Biochemist: The target is a PilZ domain-containing protein from unclassified Acidobacteriota, possibly one domain of it, and the binder is a nanobody.

The target sequence is MKINSIVIVNLLAPKQRFFGRLQDISTAGVTVRGIDLDAFEDWIENIQGHEESGVQPTTIFFPLHRVEKIILDEGIGAIPSLSNTFLTKVGCSVEDYLE

The starting nanobody is EVQLVESGGGLVKPGGSLRLSCAASGFTIINSALAWFRQAPGKEREFVSAISLKDDTYYADSVKGRFTISRDNAKNSLYLQMNSLRAEDTAVYYCAARERRGSYPLGIYWGQGTLVTVSS

Predicted starting complex, target first:
Amino acid sequence: MKINSIVIVNLLAPKQRFFGRLQDISTAGVTVRGIDLDAFEDWIENIQGHEESGVQPTTIFFPLHRVEKIILDEGIGAIPSLSNTFLTKVGCSVEDYLE
Amino acid sequence: EVQLVESGGGLVKPGGSLRLSCAASGFTIINSALAWFRQAPGKEREFVSAISLKDDTYYADSVKGRFTISRDNAKNSLYLQMNSLRAEDTAVYYCAARERRGSYPLGIYWGQGTLVTVSS
């Protein structure tokens, strides 16, 4: 799992899935620039609707005790990655919007 | 006034090739994410190809290995080289440019479309 990979962070206390670009990982925790995964489709719809407001990425540090696991965003069988879903719906690389 | 104008569409036999062009005016493409979409009659518009600000290229699975996207910043133009054309490639092809504003894509522009027909 390399820095700048697109990942999903599964979190505990409370349970949350955070989608984004992995900026840092250490014994203290992880830093991700991204969005709550529950907001992913709303993010795409706002972009497709040309709305200037709505869901936007943030840069968040999660203490390690909150991190259950970090999953690489990749396709699994016939299920496309979230990055590919973003690309095909928006027409742009998701990495351009997670800087 | 921003414009994107597609050209190069036409009628071609299966296995043939076409090169689509998209000329931009009113803005410079160097700061835009650029893409091709297509829409077949009675179908939703679908993604074909994209080129990022860093010139990374992306393709729909259905066109990988057959289509090549490129840009020419000096001519302010986007291109799509389409080889080994199939009947399923018949559609109106649109170019699109998205302005980058921080992490939120704003200012999307569409061309008028150019018709590609692949038929015996």

Numbering runs sequentially along each chain, with no antibody scheme. Where is the site?

Structural biologist: The structures and binding effects here are all computed predictions, not measurements. The site centres on the target's helices and loops from L87 to E99, with I47 nearby. The binder's F37, F47 and Y58 together cover target L87, T88, G91 and S93, while CDR3 reaches target I47, V90, D96 and Y97.

Biochemist: I only have budget for replacements that improve the nanobody's binding. Does R100→F qualify?

Structural biologist: It qualifies; predicted binding goes up, making this the current lead. The CDR3 arginine forms a salt bridge with target E99 and a hydrogen bond to the D96 backbone. Phenylalanine instead rests against target D96 and Y97, suggesting that this patch suits an aromatic ring. Binder L53 also gains packing and a backbone hydrogen bond with D96, while binder Y104 leaves target E52.

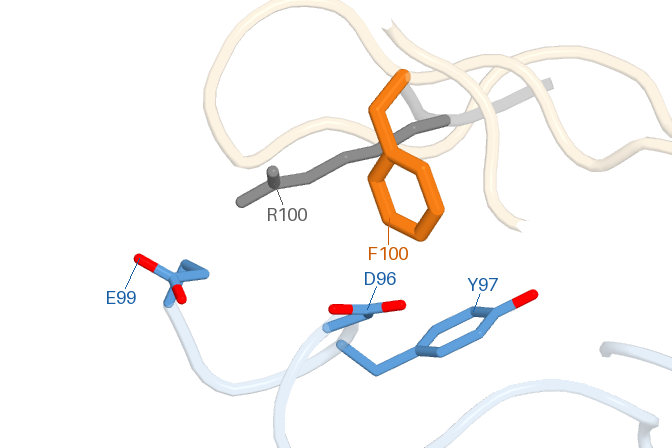
R100→F beside target D96, Y97 and E99, with the old side chain gray, the new one orange and target residues blue. Each close-up shows one of several predicted models, with close polar atoms joined by dashes; the description keeps to bonds found in a majority of the models.

Biochemist: Would ordering G107→E give me a better binder than I have now?

Structural biologist: No, a worse one is predicted. Neither residue at this CDR3 position keeps a target contact, so contacts don't explain it. The loop may need glycine's backbone freedom.

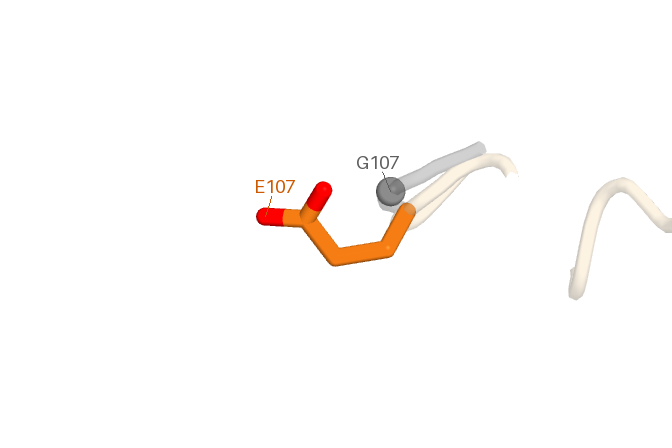
G107→E, with no target residue close enough to draw.

Biochemist: Evaluate the effect of S52→Y on affinity.

Structural biologist: Predicted affinity decreases sharply. The small CDR2 serine just grazes target S93 and D96, and with tyrosine the binder cannot be placed reliably. There is probably too little room for the ring.

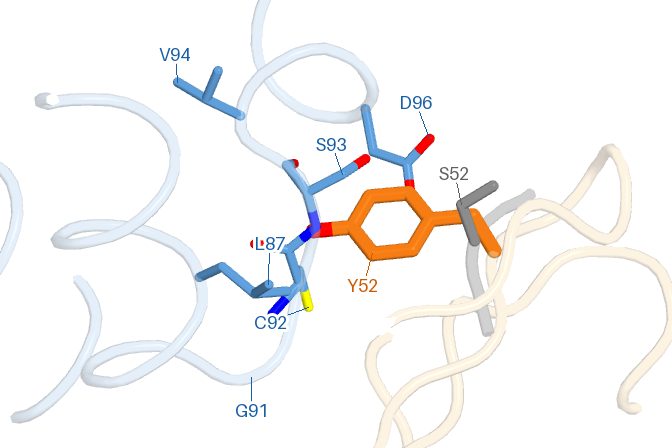
S52→Y laid onto the earlier design's pose, near target L87, S93 and D96.

Biochemist: Tell me whether I108→S leaves binding better or worse than the current lead.

Structural biologist: Better, by prediction, and it carries forward. The CDR3 isoleucine touches target H50, whereas serine has no lasting contact in this design. The contacts leave the gain unexplained.

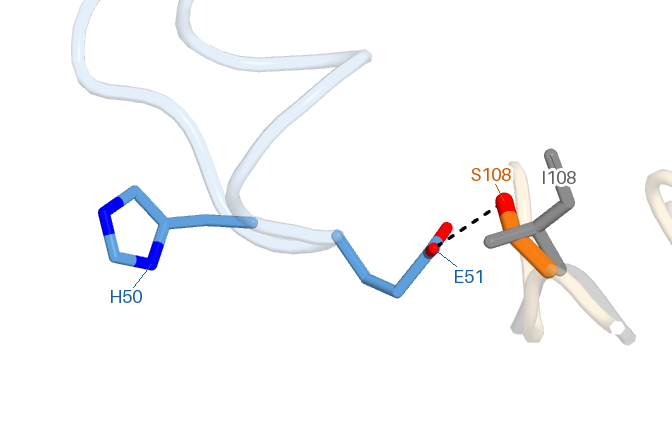
I108→S near target H50 and E51.

Biochemist: Does the R98→H design gain or lose affinity?

Structural biologist: It gains predicted affinity and becomes the current lead. In CDR3, arginine hydrogen-bonds to the backbones of target I47 and V90 and lies against V90 and C92. Histidine gives up the I47 bond, keeps the rest, and adds packing and a hydrogen bond with target Y97. A compact polar ring seems to suit this partly hydrophobic spot. Binder F37 also now reaches target V90, and binder F100 reaches C92.

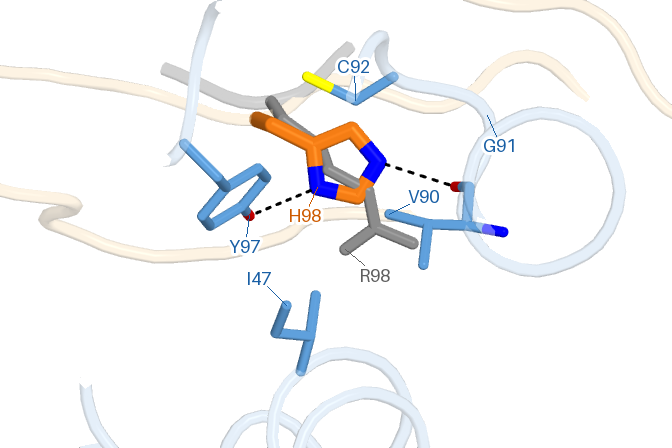
R98→H among target I47, V90, C92 and Y97.

Biochemist: Does K54→H earn a place in my budget?

Structural biologist: It doesn't; predicted binding is flat, so the current lead stays. The CDR2 lysine's salt bridge with target E99 becomes a histidine hydrogen bond to the same residue, apparently an even trade.

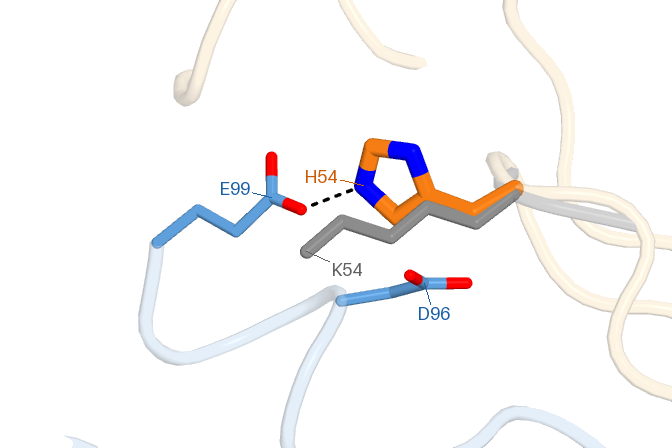
K54→H near target D96 and E99.

Biochemist: Would ordering H98→L get me a better binder?

Structural biologist: No, the prediction is a far worse one. Histidine hydrogen-bonds to target Y97 and the V90 backbone, which leucine's side chain cannot do. That may be the cause, though this design has no dependable pose to inspect.

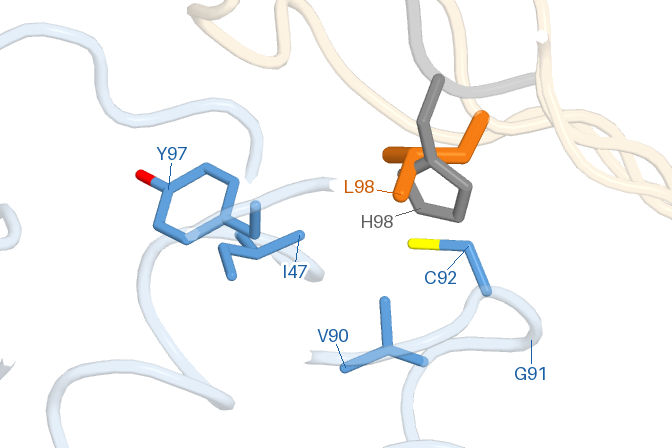
H98→L among target I47, V90, C92 and Y97.

Biochemist: What does T28→S + H98→K + P105→L do to affinity?

Structural biologist: Computed affinity decreases. Binder position 28, in CDR1, has no stable contact either way. Lysine keeps only the packing against target V90, and leucine in CDR3 merely brushes target Y97, where proline sits against it. Binder F37, F100 and S103 also lose contact with target V90, C92 and E99, respectively. This design alone cannot apportion the blame.

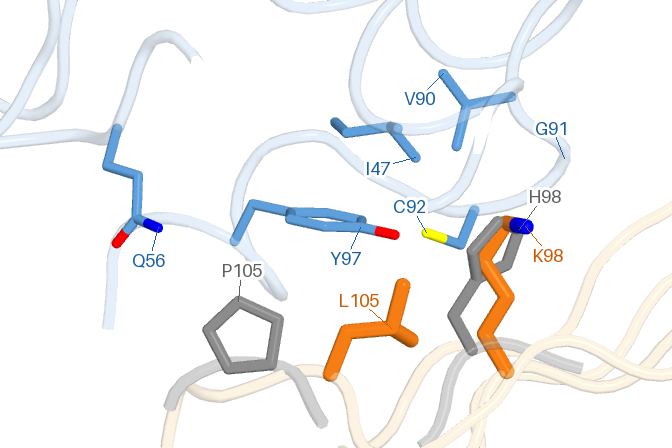
H98→K + P105→L near target I47, Q56, V90, C92 and Y97.

Biochemist: Is binding better or worse with S103→D?

Structural biologist: Much worse, as modelled. In the current lead this CDR3 serine lies against target E99. Aspartate still touches it but puts negative charge beside negative charge, and the binder's pose shifts. Repulsion is the likely cause.

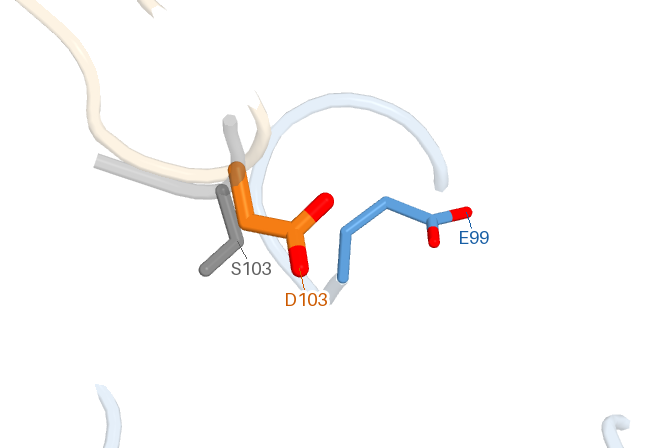
S103→D beside target E99.

Biochemist: Explain whether P105→L alone gains or loses affinity against the current lead.

Structural biologist: It loses a great deal of predicted affinity. Both side chains rest against target Y97 here, so contacts offer little explanation; proline's rigid ring may hold CDR3 in shape. The drop exceeds that of the combined design containing it, so these effects don't simply add.

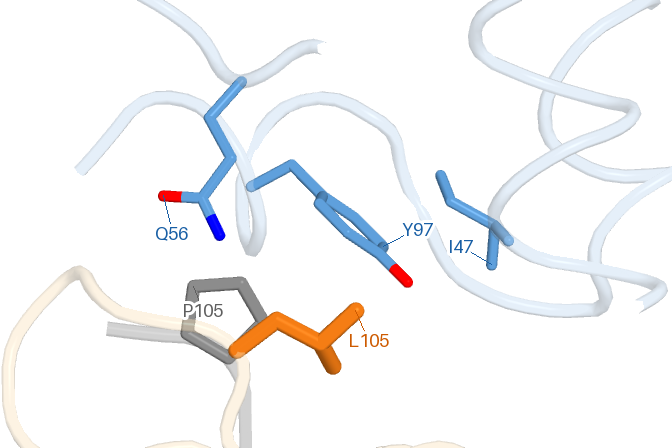
P105→L near target I47, Q56 and Y97.

Biochemist: Does H98→K on its own qualify for my budget?

Structural biologist: It doesn't; expected binding goes down. Lysine still touches target V90 and C92 but loses histidine's hydrogen bonds and its contact with Y97. Binder F37 also leaves target V90, and binder F100 leaves C92. A flexible amine seems a poor substitute for the ring.

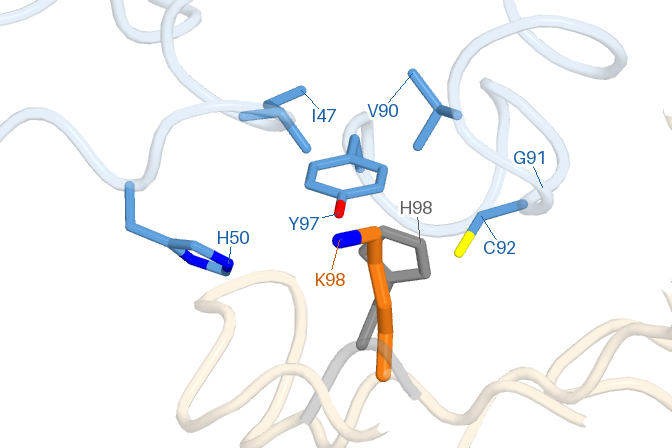
H98→K among target I47, V90, C92 and Y97.

Biochemist: Would I get a better binder by ordering I30→S + H98→K + S108→T?

Structural biologist: No, a far worse one, by prediction. Binder position 30, in CDR1, has no regular partner before or after. Lysine touches target V90, C92 and Y97 without hydrogen bonds, and the same binder F37 and F100 contacts go. Binder S108 has a backbone hydrogen bond with target H50 in the current lead, whereas threonine only skims target E52. The loss exceeds that of H98→K alone, but the other replacements' shares can't be separated.

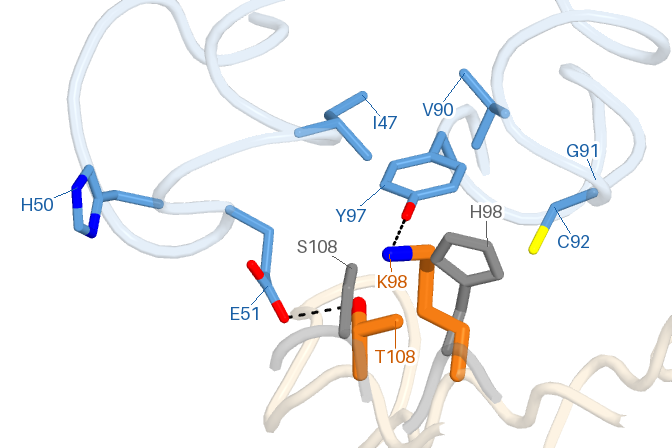
H98→K + S108→T near target I47, H50, V90, C92 and Y97.

Biochemist: Evaluate how H98→I affects affinity.

Structural biologist: Modelled affinity falls steeply, and no trustworthy pose emerges. Like leucine, isoleucine has no polar group to replace histidine's bonds to target Y97 and the V90 backbone. Hydrophobic bulk alone appears insufficient here.

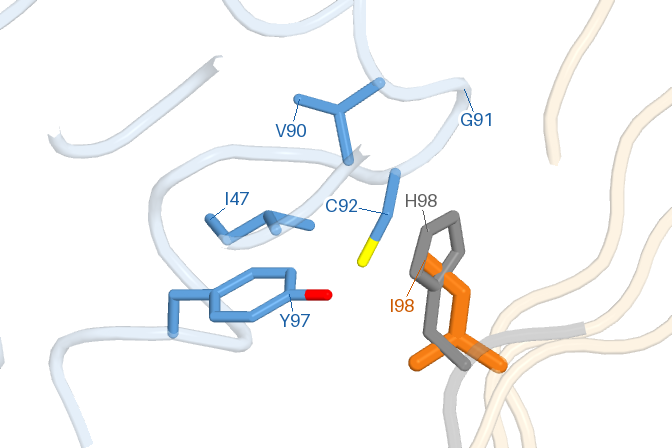
H98→I among target I47, V90, C92 and Y97.

Biochemist: Does T28→S alone leave binding better or worse?

Structural biologist: Neither; predicted binding looks about equal, and threonine stays. Both small hydroxyl residues lack a settled target contact, so this replacement was probably a bystander in the earlier combination.

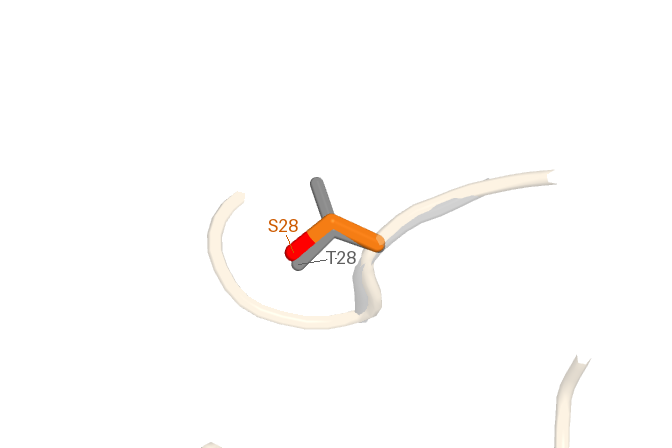
T28→S, with no target residue close enough to draw.

Biochemist: Does K54→H + Y104→R + S108→R gain or lose affinity?

Structural biologist: It is predicted to gain, and all three carry forward. Binder H54 trades the salt bridge with target E99 for a hydrogen bond and packing. Binder position 104, in CDR3, now has no persistent contact with either side chain. Binder R108 hydrogen-bonds to the target V90 backbone, replacing serine's backbone bond with target H50. Arginine's reach may help, and K54→H alone was neutral, but no single replacement can take the credit.

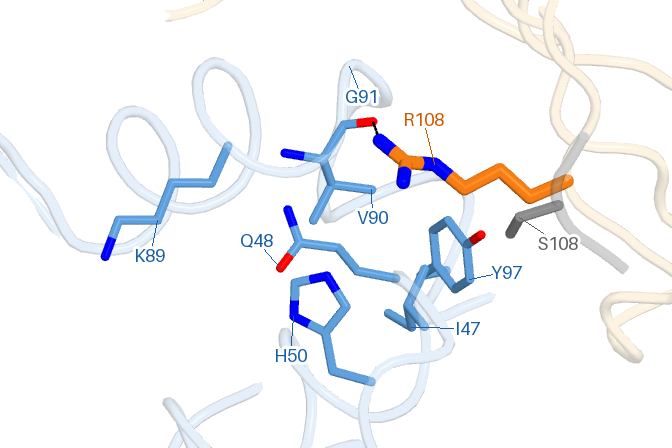
S108→R near target I47, H50, K89 and V90.

Biochemist: Is F100→H worth my budget?

Structural biologist: It isn't; predicted binding goes far down. Phenylalanine spans target C92, D96 and Y97, while histidine keeps only D96. Taken with the starting arginine, this suggests that the patch prefers a nonpolar ring to a polar side chain.

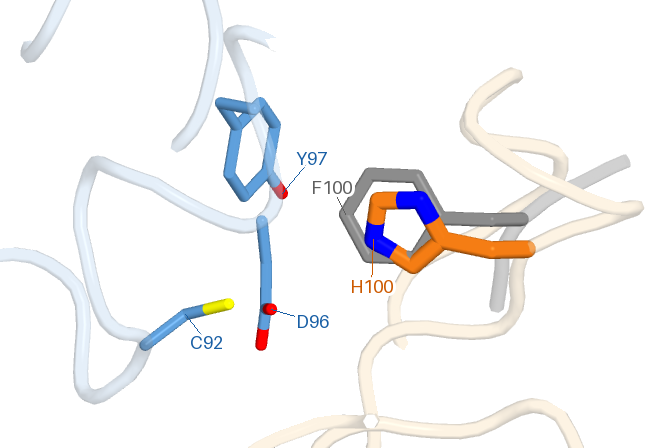
F100→H beside target C92, D96 and Y97.

Biochemist: Would ordering R108→Y improve on the current lead?

Structural biologist: No, an equivalent binder is expected, so arginine stays. Tyrosine also hydrogen-bonds to the target V90 backbone and adds packing against target I47 and Q48, with no evident net benefit.

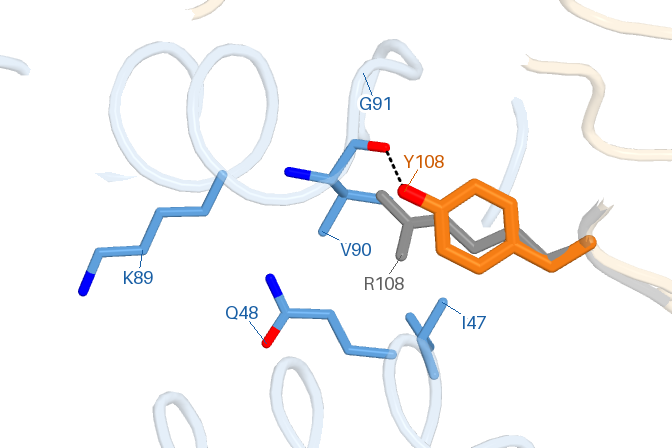
R108→Y near target I47, Q48 and V90.

Biochemist: What is the effect of L34→Y on affinity?

Structural biologist: None is discernible in the prediction, and leucine stays. Either CDR1 residue only grazes target G91. Binder H98 gains a hydrogen bond to the G91 backbone while binder A33 loses target C92, changes that may cancel.

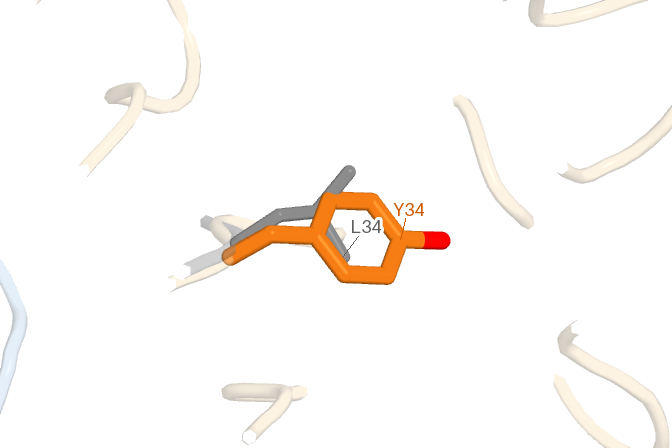
L34→Y, with no target residue close enough to draw.

Biochemist: Tell me whether R108→N binds better or worse than the current lead.

Structural biologist: Neither; computed binding is about equal, so it isn't kept. Asparagine hydrogen-bonds to the backbone of target I47 instead of V90. This position seems able to use either backbone partner.

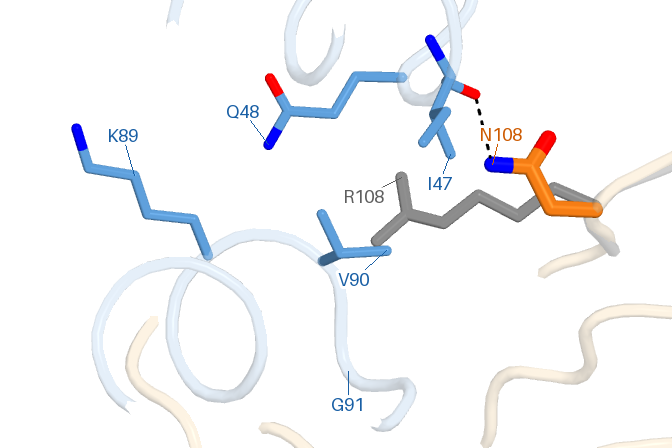
R108→N near target I47, Q48 and V90.

Biochemist: Which design comes out best overall?

Structural biologist: The one carrying K54→H + R98→H + R100→F + Y104→R + I108→R. It is predicted to bind far better than the start, with a confidently modelled interface.

Its sequence is EVQLVESGGGLVKPGGSLRLSCAASGFTIINSALAWFRQAPGKEREFVSAISLHDDTYYADSVKGRFTISRDNAKNSLYLQMNSLRAEDTAVYYCAAHEFRGSRPLGRYWGQGTLVTVSS

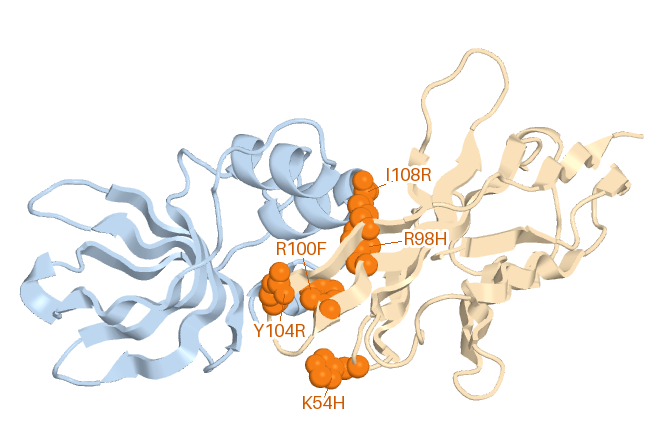
The whole final complex, with the target pale blue, the binder pale orange and side chains that differ from the start as orange spheres.

Biochemist: So what does this target want from a binder?

Structural biologist: The predictions favor close cover of target L87 to S93 by binder F37, F47 and Y58, alongside the small A33 and A35, though none of these is varied. In CDR3 they favor two different rings: histidine at 98, which both packs and hydrogen-bonds at target V90 and Y97, and nonpolar phenylalanine at 100, across target C92, D96 and Y97. Binder L53 adds contact with D96.

There is latitude at binder 54, where lysine or histidine engages target E99, and at binder 108, where arginine, tyrosine or asparagine hydrogen-bonds to target backbone. The predictions also favor keeping binder P105 and G107, possibly for loop shape. On the binder, they argue against a bulky ring at 52, an aliphatic residue or lysine at 98, histidine at 100, and negative charge at 103, next to target E99.